Designing a minibinder against the toxin RelE

This site asks a binder to cover exposed hydrophobic side chains while also accommodating a loop's polar backbone and a rim of mixed charges. The target is the addiction module toxin RelE from an unclassified Candidatus Peregrinibacteria (possibly one domain of it), and the binder is an 81-residue helical minibinder. All structures and effects here are model predictions, and none has been tested at the bench.

Target sequence: MYKIVITEHFKKQLKKLVKKDRFLKERVINTLNCFDKNQSIAIGRAIFKIRIQGLGKGKSGGYRLYIFLLEAEGILAPICIYSKNDIESISFDELADHFRLIKAELASLL

Starting binder: SEEERRRRIGEDIAYYLLKFMADDPEAKAELVRFLRKHGYDVTEEMSNLELLQIGLEFLQKNGYNKYIPYVERLIEKAKAQ

The two are predicted to dock like this:
Amino acid sequence: MYKIVITEHFKKQLKKLVKKDRFLKERVINTLNCFDKNQSIAIGRAIFKIRIQGLGKGKSGGYRLYIFLLEAEGILAPICIYSKNDIESISFDELADHFRLIKAELASLL
Amino acid sequence: SEEERRRRIGEDIAYYLLKFMADDPEAKAELVRFLRKHGYDVTEEMSNLELLQIGLEFLQKNGYNKYIPYVERLIEKAKAQ
């Protein structure tokens, strides 16, 4: 089982979305606790993209969650999250920026 | 299958590119690991510019055109050093 580490960078992103979807935090936490790398869509060896259901009943396009898996340390850390209602996808440049920021925070924990 | 193998290679390419774009200190090591896996005689003592130019050759030779603009941008960044 992975230790879940939530950076301040990610918390800020999640807070913005929780204002519009009060149960999103619970769905994010449940998704991280149930993470299975063998059933998840990978972007390289350590980054995964996961769909999180929106407000249900088809009212929203849901969310996309990128996570970073530090397999050797047994750590799972969310990188970023966005609503499909706001954007279709983030650019590779944007993902790189999020990744850099969470890696800097995670370094203080190792 | 060949389609699965190509998909996995594309994911590996995306990963080392992501590390370079994020200024990850392990980016060079990841690119060297990738290139050695694919038969190139490279080491971490080589410059980023040299390694990225070899990476570009791999992409062009094997038809991973989606990633070429990102590698080209990294090459230009390395030349500006």

The binder's first helix runs from the target's G44 loop across I47, F92, L95, A96 and F99. At the edges, binder E30, R73 and D24 form salt bridges with target R45, D93 and K103, respectively. Each design is made from the best so far, which I call the template.

The first design is E11->A/Y16->I/E76->A. Binder E11 rests against target A42 and forms a backbone hydrogen bond with G44, while the other two have no steady target contact. The binder's predicted grip is loosened. It has no reliable placement, so contacts cannot tell us which substitution is responsible.

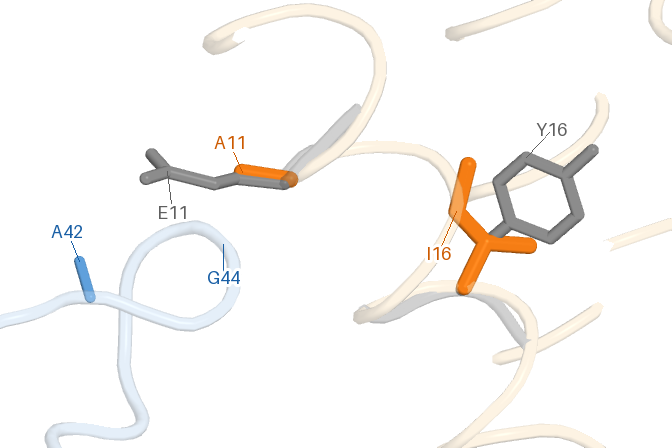
E11->A and Y16->I near target A42 and G44, with old side chains gray, new ones orange and target residues blue. The close-ups each come from a single predicted structure, whose polar contacts are dashed; the text goes by what most predictions agree on, which may be fewer bonds.

Y70->R replaces a tyrosine in the binder's fourth helix that leans on target F92. We'd expect binding to be far weaker than the template's. No dependable binding mode emerges, and a plausible reading is that the exposed phenylalanine prefers an aromatic neighbour to a flexible, charged one.

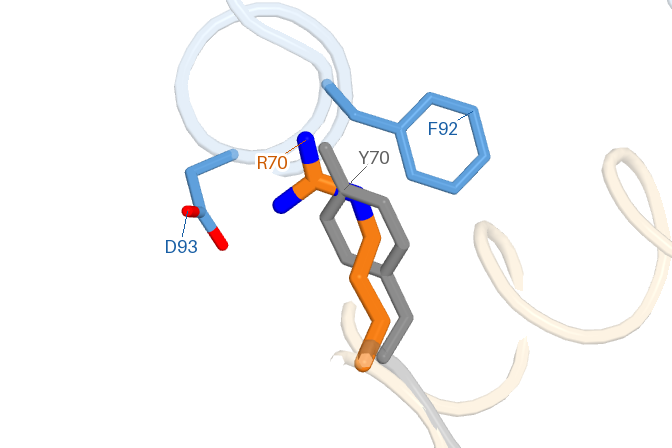
Y70->R laid onto the template's pose, beside target F92 and D93.

G10->R/E11->A changes a first-helix glycine with no steady target contact, plus the glutamate beside target A42 and G44. Relative to the template, predicted binding is greatly impaired. The binder's position becomes uncertain, leaving no contacts to explain the loss.

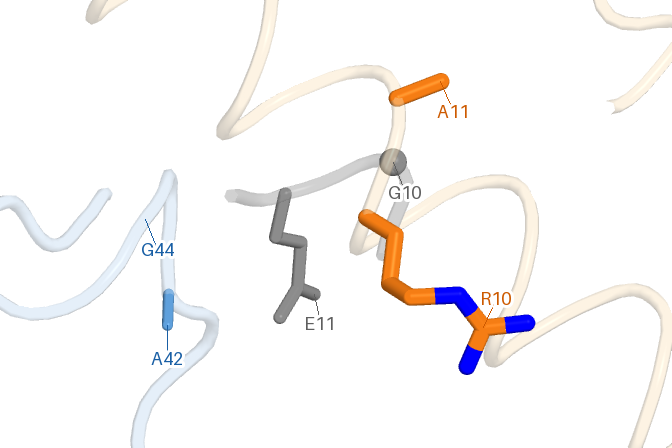
G10->R/E11->A overlaid on the template's pose, with target A42 and G44.

D23->G falls in the loop after the binder's first helix, where the aspartate has no lasting contact with the target. In the model, this design falls far short of the template and cannot be docked convincingly. Glycine may loosen the loop that presents binder D24 to target K103, though that is only an inference.

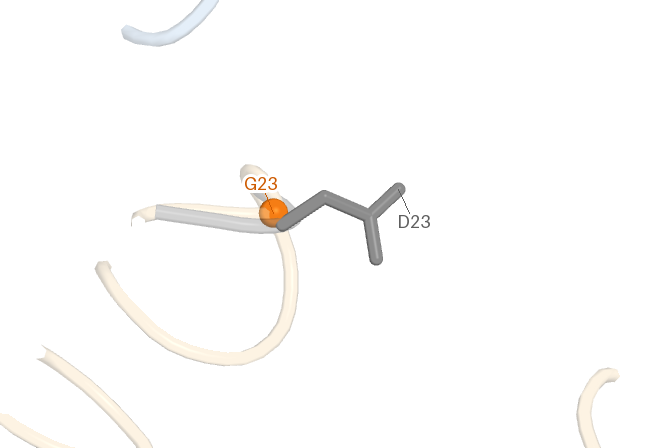
D23->G, with no target residue near enough to draw.

E11->A/A14->Y/N65->D changes the glutamate by target A42 and G44, an alanine against target F92, and a fourth-helix asparagine without steady contact. When these are introduced, predicted binding improves, and this becomes the template. Binder Y14 reaches target I43 and G44 as well as F92, while binder A11 sits against G44 and makes a backbone hydrogen bond with target R45. The larger ring may help bridge the loop and the hydrophobic patch, but no substitution can be credited alone.

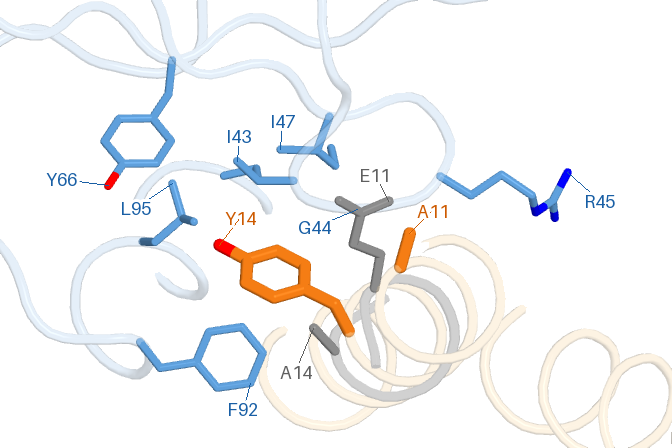
A14->Y and E11->A among target residues including I43, G44, R45 and F92.

A11->S/Y14->E revisits the alanine at target G44 and R45 and the tyrosine spanning target I43, G44 and F92. The modelled grip tightens, and both substitutions are carried forward. Binder S11 hydrogen-bonds to the G44 backbone through both its main chain and its side chain, while binder E14 retains only F92. Further along, binder A22 trades target A96 for F99, and binder L18 leaves target I47. A small hydroxyl suits an exposed backbone and may outweigh the lost ring, although the two effects are not separated.

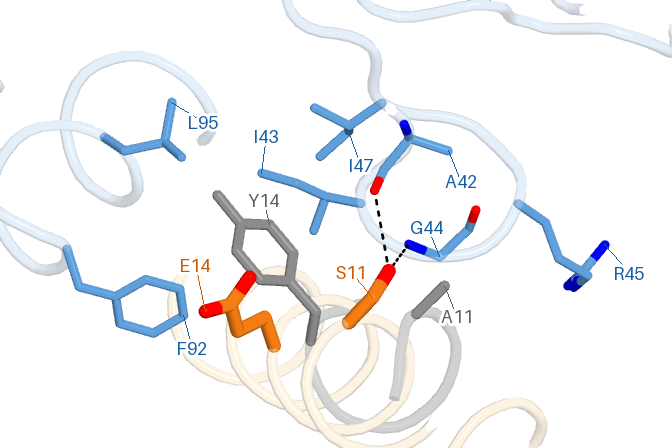
A11->S/Y14->E with target residues including I43, G44, R45 and F92.

E14->R/D24->N/R73->Q reverses the charge beside target F92 and neutralizes the binder's salt-bridge partners for target K103 and D93. Binding should be much weaker than the template's, according to the model, which finds no trustworthy arrangement. Losing charge pairs at the rim is a reasonable suspect, but the new arginine could also contribute.

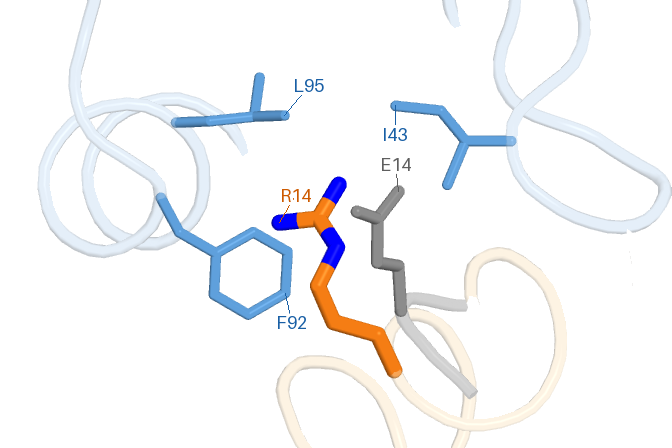
E14->R placed on the template's pose, near target I43, F92 and L95.

S11->T/Y15->V/A22->F alters the serine bonded to target G44, the tyrosine lying along target I43 through I47, and the alanine against target F99 and R100. Carrying these, the binder is severely impaired in predicted binding, and its placement is unresolved. Valine probably covers too little of the loop, phenylalanine may crowd the target helix, and beta-branched threonine and valine are both relatively poor helix formers.

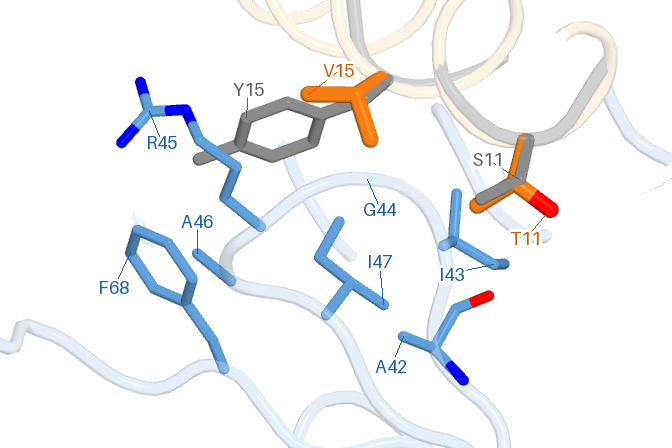
Y15->V and S11->T laid onto the template's pose, with target A42 through I47 and F68.

S11->E/E14->A/Y70->L replaces the serine at target G44 and two binder residues touching target F92. The design is predicted to underperform the template by a wide margin, with no clear bound orientation. Positions 11 and 14 are back to their starting residues and the ring at 70 is gone, so the hold on both the loop and F92 may suffer.

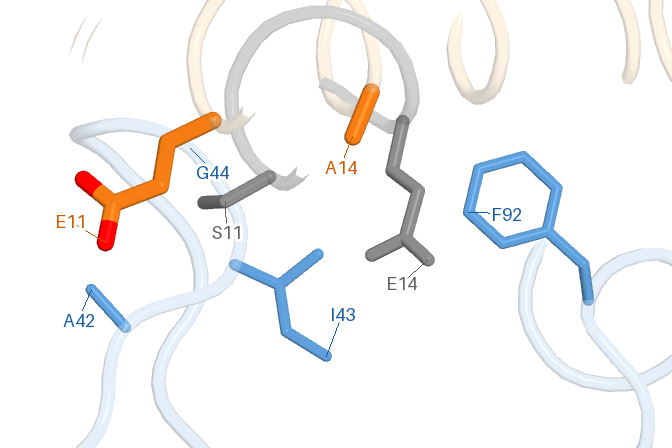
S11->E and E14->A near target A42, I43, G44 and F92.

R8->W/Y70->R changes a first-helix arginine without steady target contact and the tyrosine on target F92. With these in the template, computed binding is weakened. Binder W8 meets target R45 and binder R70 still reaches F92, but binder E14 loses F92, and binder L18 and A22 both lose target F99. The added tryptophan contact apparently fails to offset poorer seating on the hydrophobic patch.

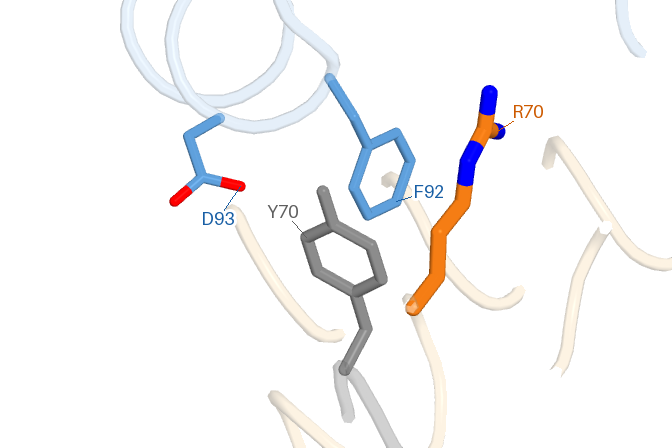
Y70->R beside target F92 and D93.

M21->F replaces a first-helix methionine lying across target F92 and A96. The predicted hold on the target loosens. Binder F21 keeps F92 but not A96, and binder A22 slips off target F99, although binder L18 regains target I47. A rigid ring seems to fit this space less well than flexible methionine.

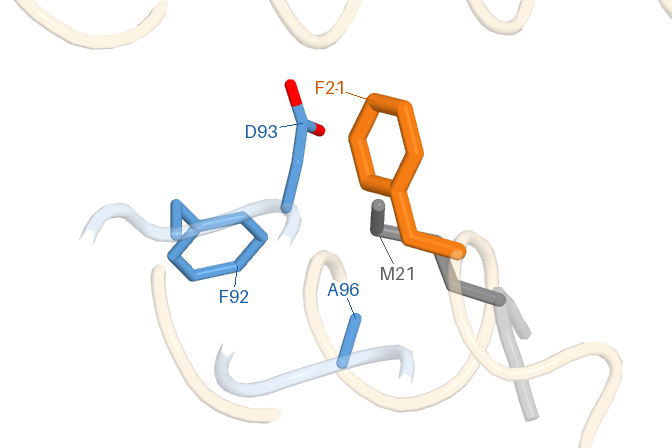
M21->F with target F92, D93 and A96.

E14->R/Y15->L/M21->L changes the glutamate on target F92, the tyrosine along target I43 through I47, and the methionine on target F92 and A96. We'd expect far weaker binding than the template's. Binder R14 touches I43 and F92, L21 keeps only F92, and L15 merely grazes target G44 and R45. Binder S11 loses its hydrogen bonds to G44. The likely cost is a poorer hold on the loop, despite a new salt bridge from binder D12 to R45.

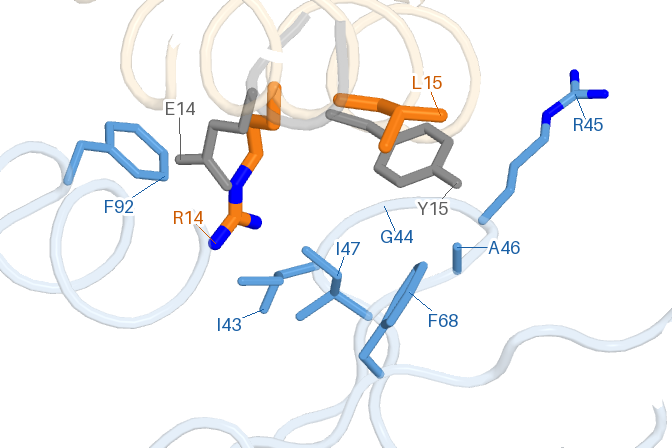
Y15->L and E14->R with target I43 through I47, F68 and F92.

R33->D/Y70->R/R73->Y replaces a second-helix arginine lying against the like-charged target R45, the tyrosine on target F92, and the arginine paired with target D93. Predicted binding is heavily impaired relative to the template. Binder D33 forms a salt bridge with R45 and binder R70 stays on F92, but Y73 finds no steady partner. Relieving the repulsion apparently cannot pay for giving up both the ring at 70 and the D93 pairing.

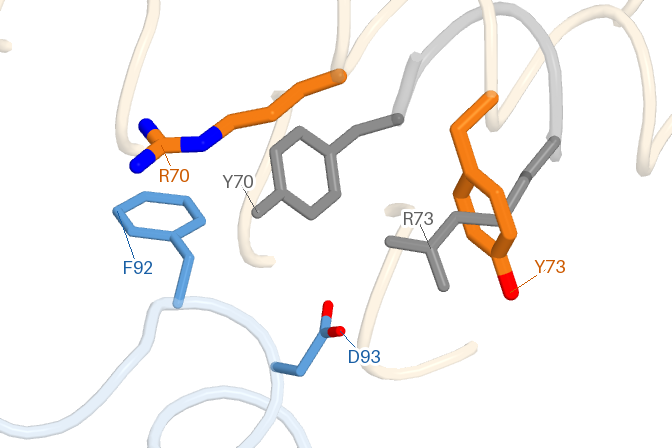
Y70->R and R73->Y near target F92 and D93.

M21->F/Y70->L changes two binder residues that flank target F92, the methionine also touching target A96. This design is computed to do much worse than the template. Both new side chains reach F92, and binder F21 also meets target D93, but binder A22 moves from target F99 and R100 to A96. Since M21->F alone costs less, leucine looks like an inadequate replacement for Y70, at least in this pairing.

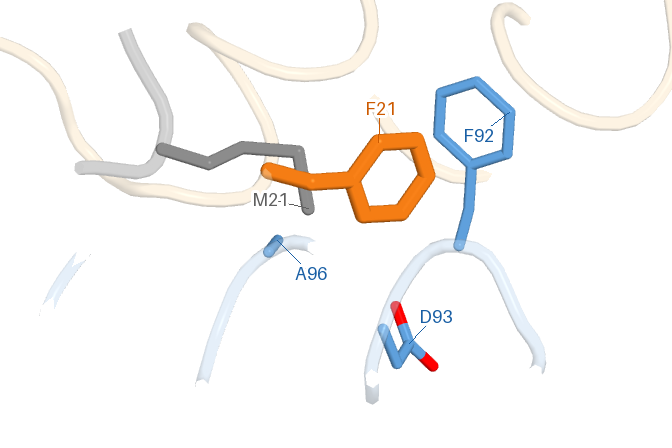
M21->F next to target F92, D93 and A96.

Y15->I/K19->L/D24->E alters the tyrosine along the target loop, a lysine just brushing target F99, and the aspartate paired with target K103. Introducing them weakens predicted binding sharply. The binder shifts, with I15 touching only target R45 and I47, L19 meeting I47, and E24 keeping the salt bridge while reaching target F68. Binder S11 again loses its bonds to target G44, suggesting that an aliphatic residue at 15 does not keep the helix aligned with the loop.

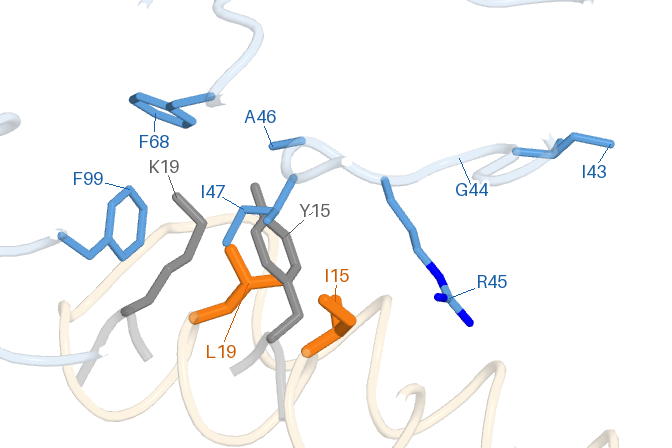
Y15->I and K19->L with target I43 through I47, F68 and F99.

Y15->W enlarges the binder ring that covers target I43 through I47. The modelled grip is loosened. Binder W15 keeps target G44, A46 and I47 and adds F99, but gives up I43 and R45. Tyrosine's particular shape seems to follow this stretch better than either a larger ring or the aliphatic alternatives.

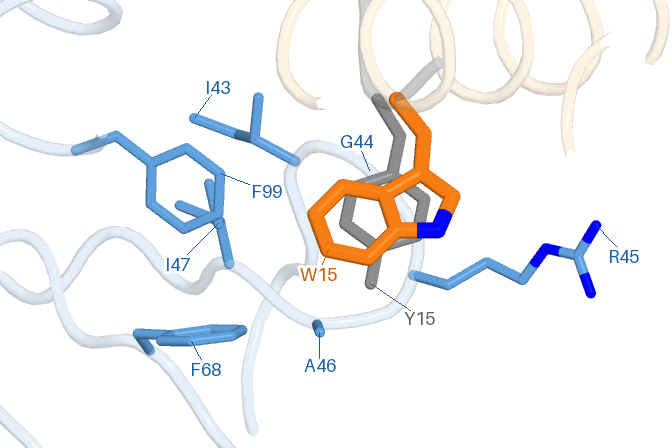
Y15->W beside target I43 through I47, F68 and F99.

G10->R replaces the first-helix glycine, which has no steady target contact. We'd expect binding to be stronger than the template's, and the substitution is kept. Binder R10 has no steady contact either, but binder Y70 gains a hydrogen bond to target D93 and binder A22 reaches target K103. Meanwhile, binder S11 loses its main-chain bond to target G44, binder M21 leaves target F92, and binder R73 loses its salt bridge. These exchanges do not clearly explain the gain, and arginine may simply stabilize the helix. Its earlier failure came alongside E11->A on a different template, so any such benefit seems to depend on context.

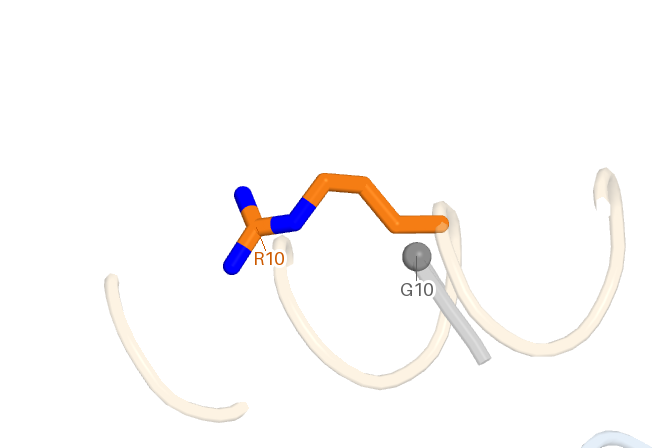
G10->R, with no target residue within drawing distance.

The best design overall carries G10->R/E11->S/A14->E/N65->D relative to the start. It is predicted to bind far better than the starting binder, with a confidently modelled interface.

Final binder: SEEERRRRIRSDIEYYLLKFMADDPEAKAELVRFLRKHGYDVTEEMSNLELLQIGLEFLQKNGYDKYIPYVERLIEKAKAQ

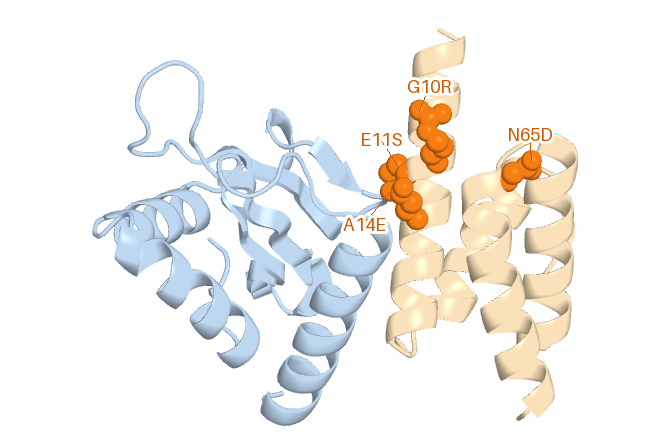
The whole final complex, with the target pale blue, the binder pale orange and side chains that differ from the start as orange spheres.

The predictions favor a helix that holds the target's loop and hydrophobic patch together. At the loop, that means a small hydroxyl at binder position 11 for the target's G44 backbone, and tyrosine at 15 along target I43 through I47. On the patch, binder L18 spans target F92, L95, A96 and F99, while binder E14, L17 and Y70 also surround F92. Position 14 accepts tyrosine or glutamate in improved designs, whereas 21 does best with methionine and 70 with tyrosine, whose hydroxyl can reach target D93. The small binder A22 fits against the target helix, and acidic binder D24 and E30 pair with target K103 and R45.

Away from direct contact, the models prefer arginine to glycine at binder position 10 in the final background, and aspartate to glycine at 23. They disfavor aliphatic residues or tryptophan at 15, phenylalanine at 21, and arginine or leucine at 70. Arginine at 14 and removal of the charges at 24 and 73 also deserve caution, though these, like the aliphatic replacements, appear only in combination with other substitutions.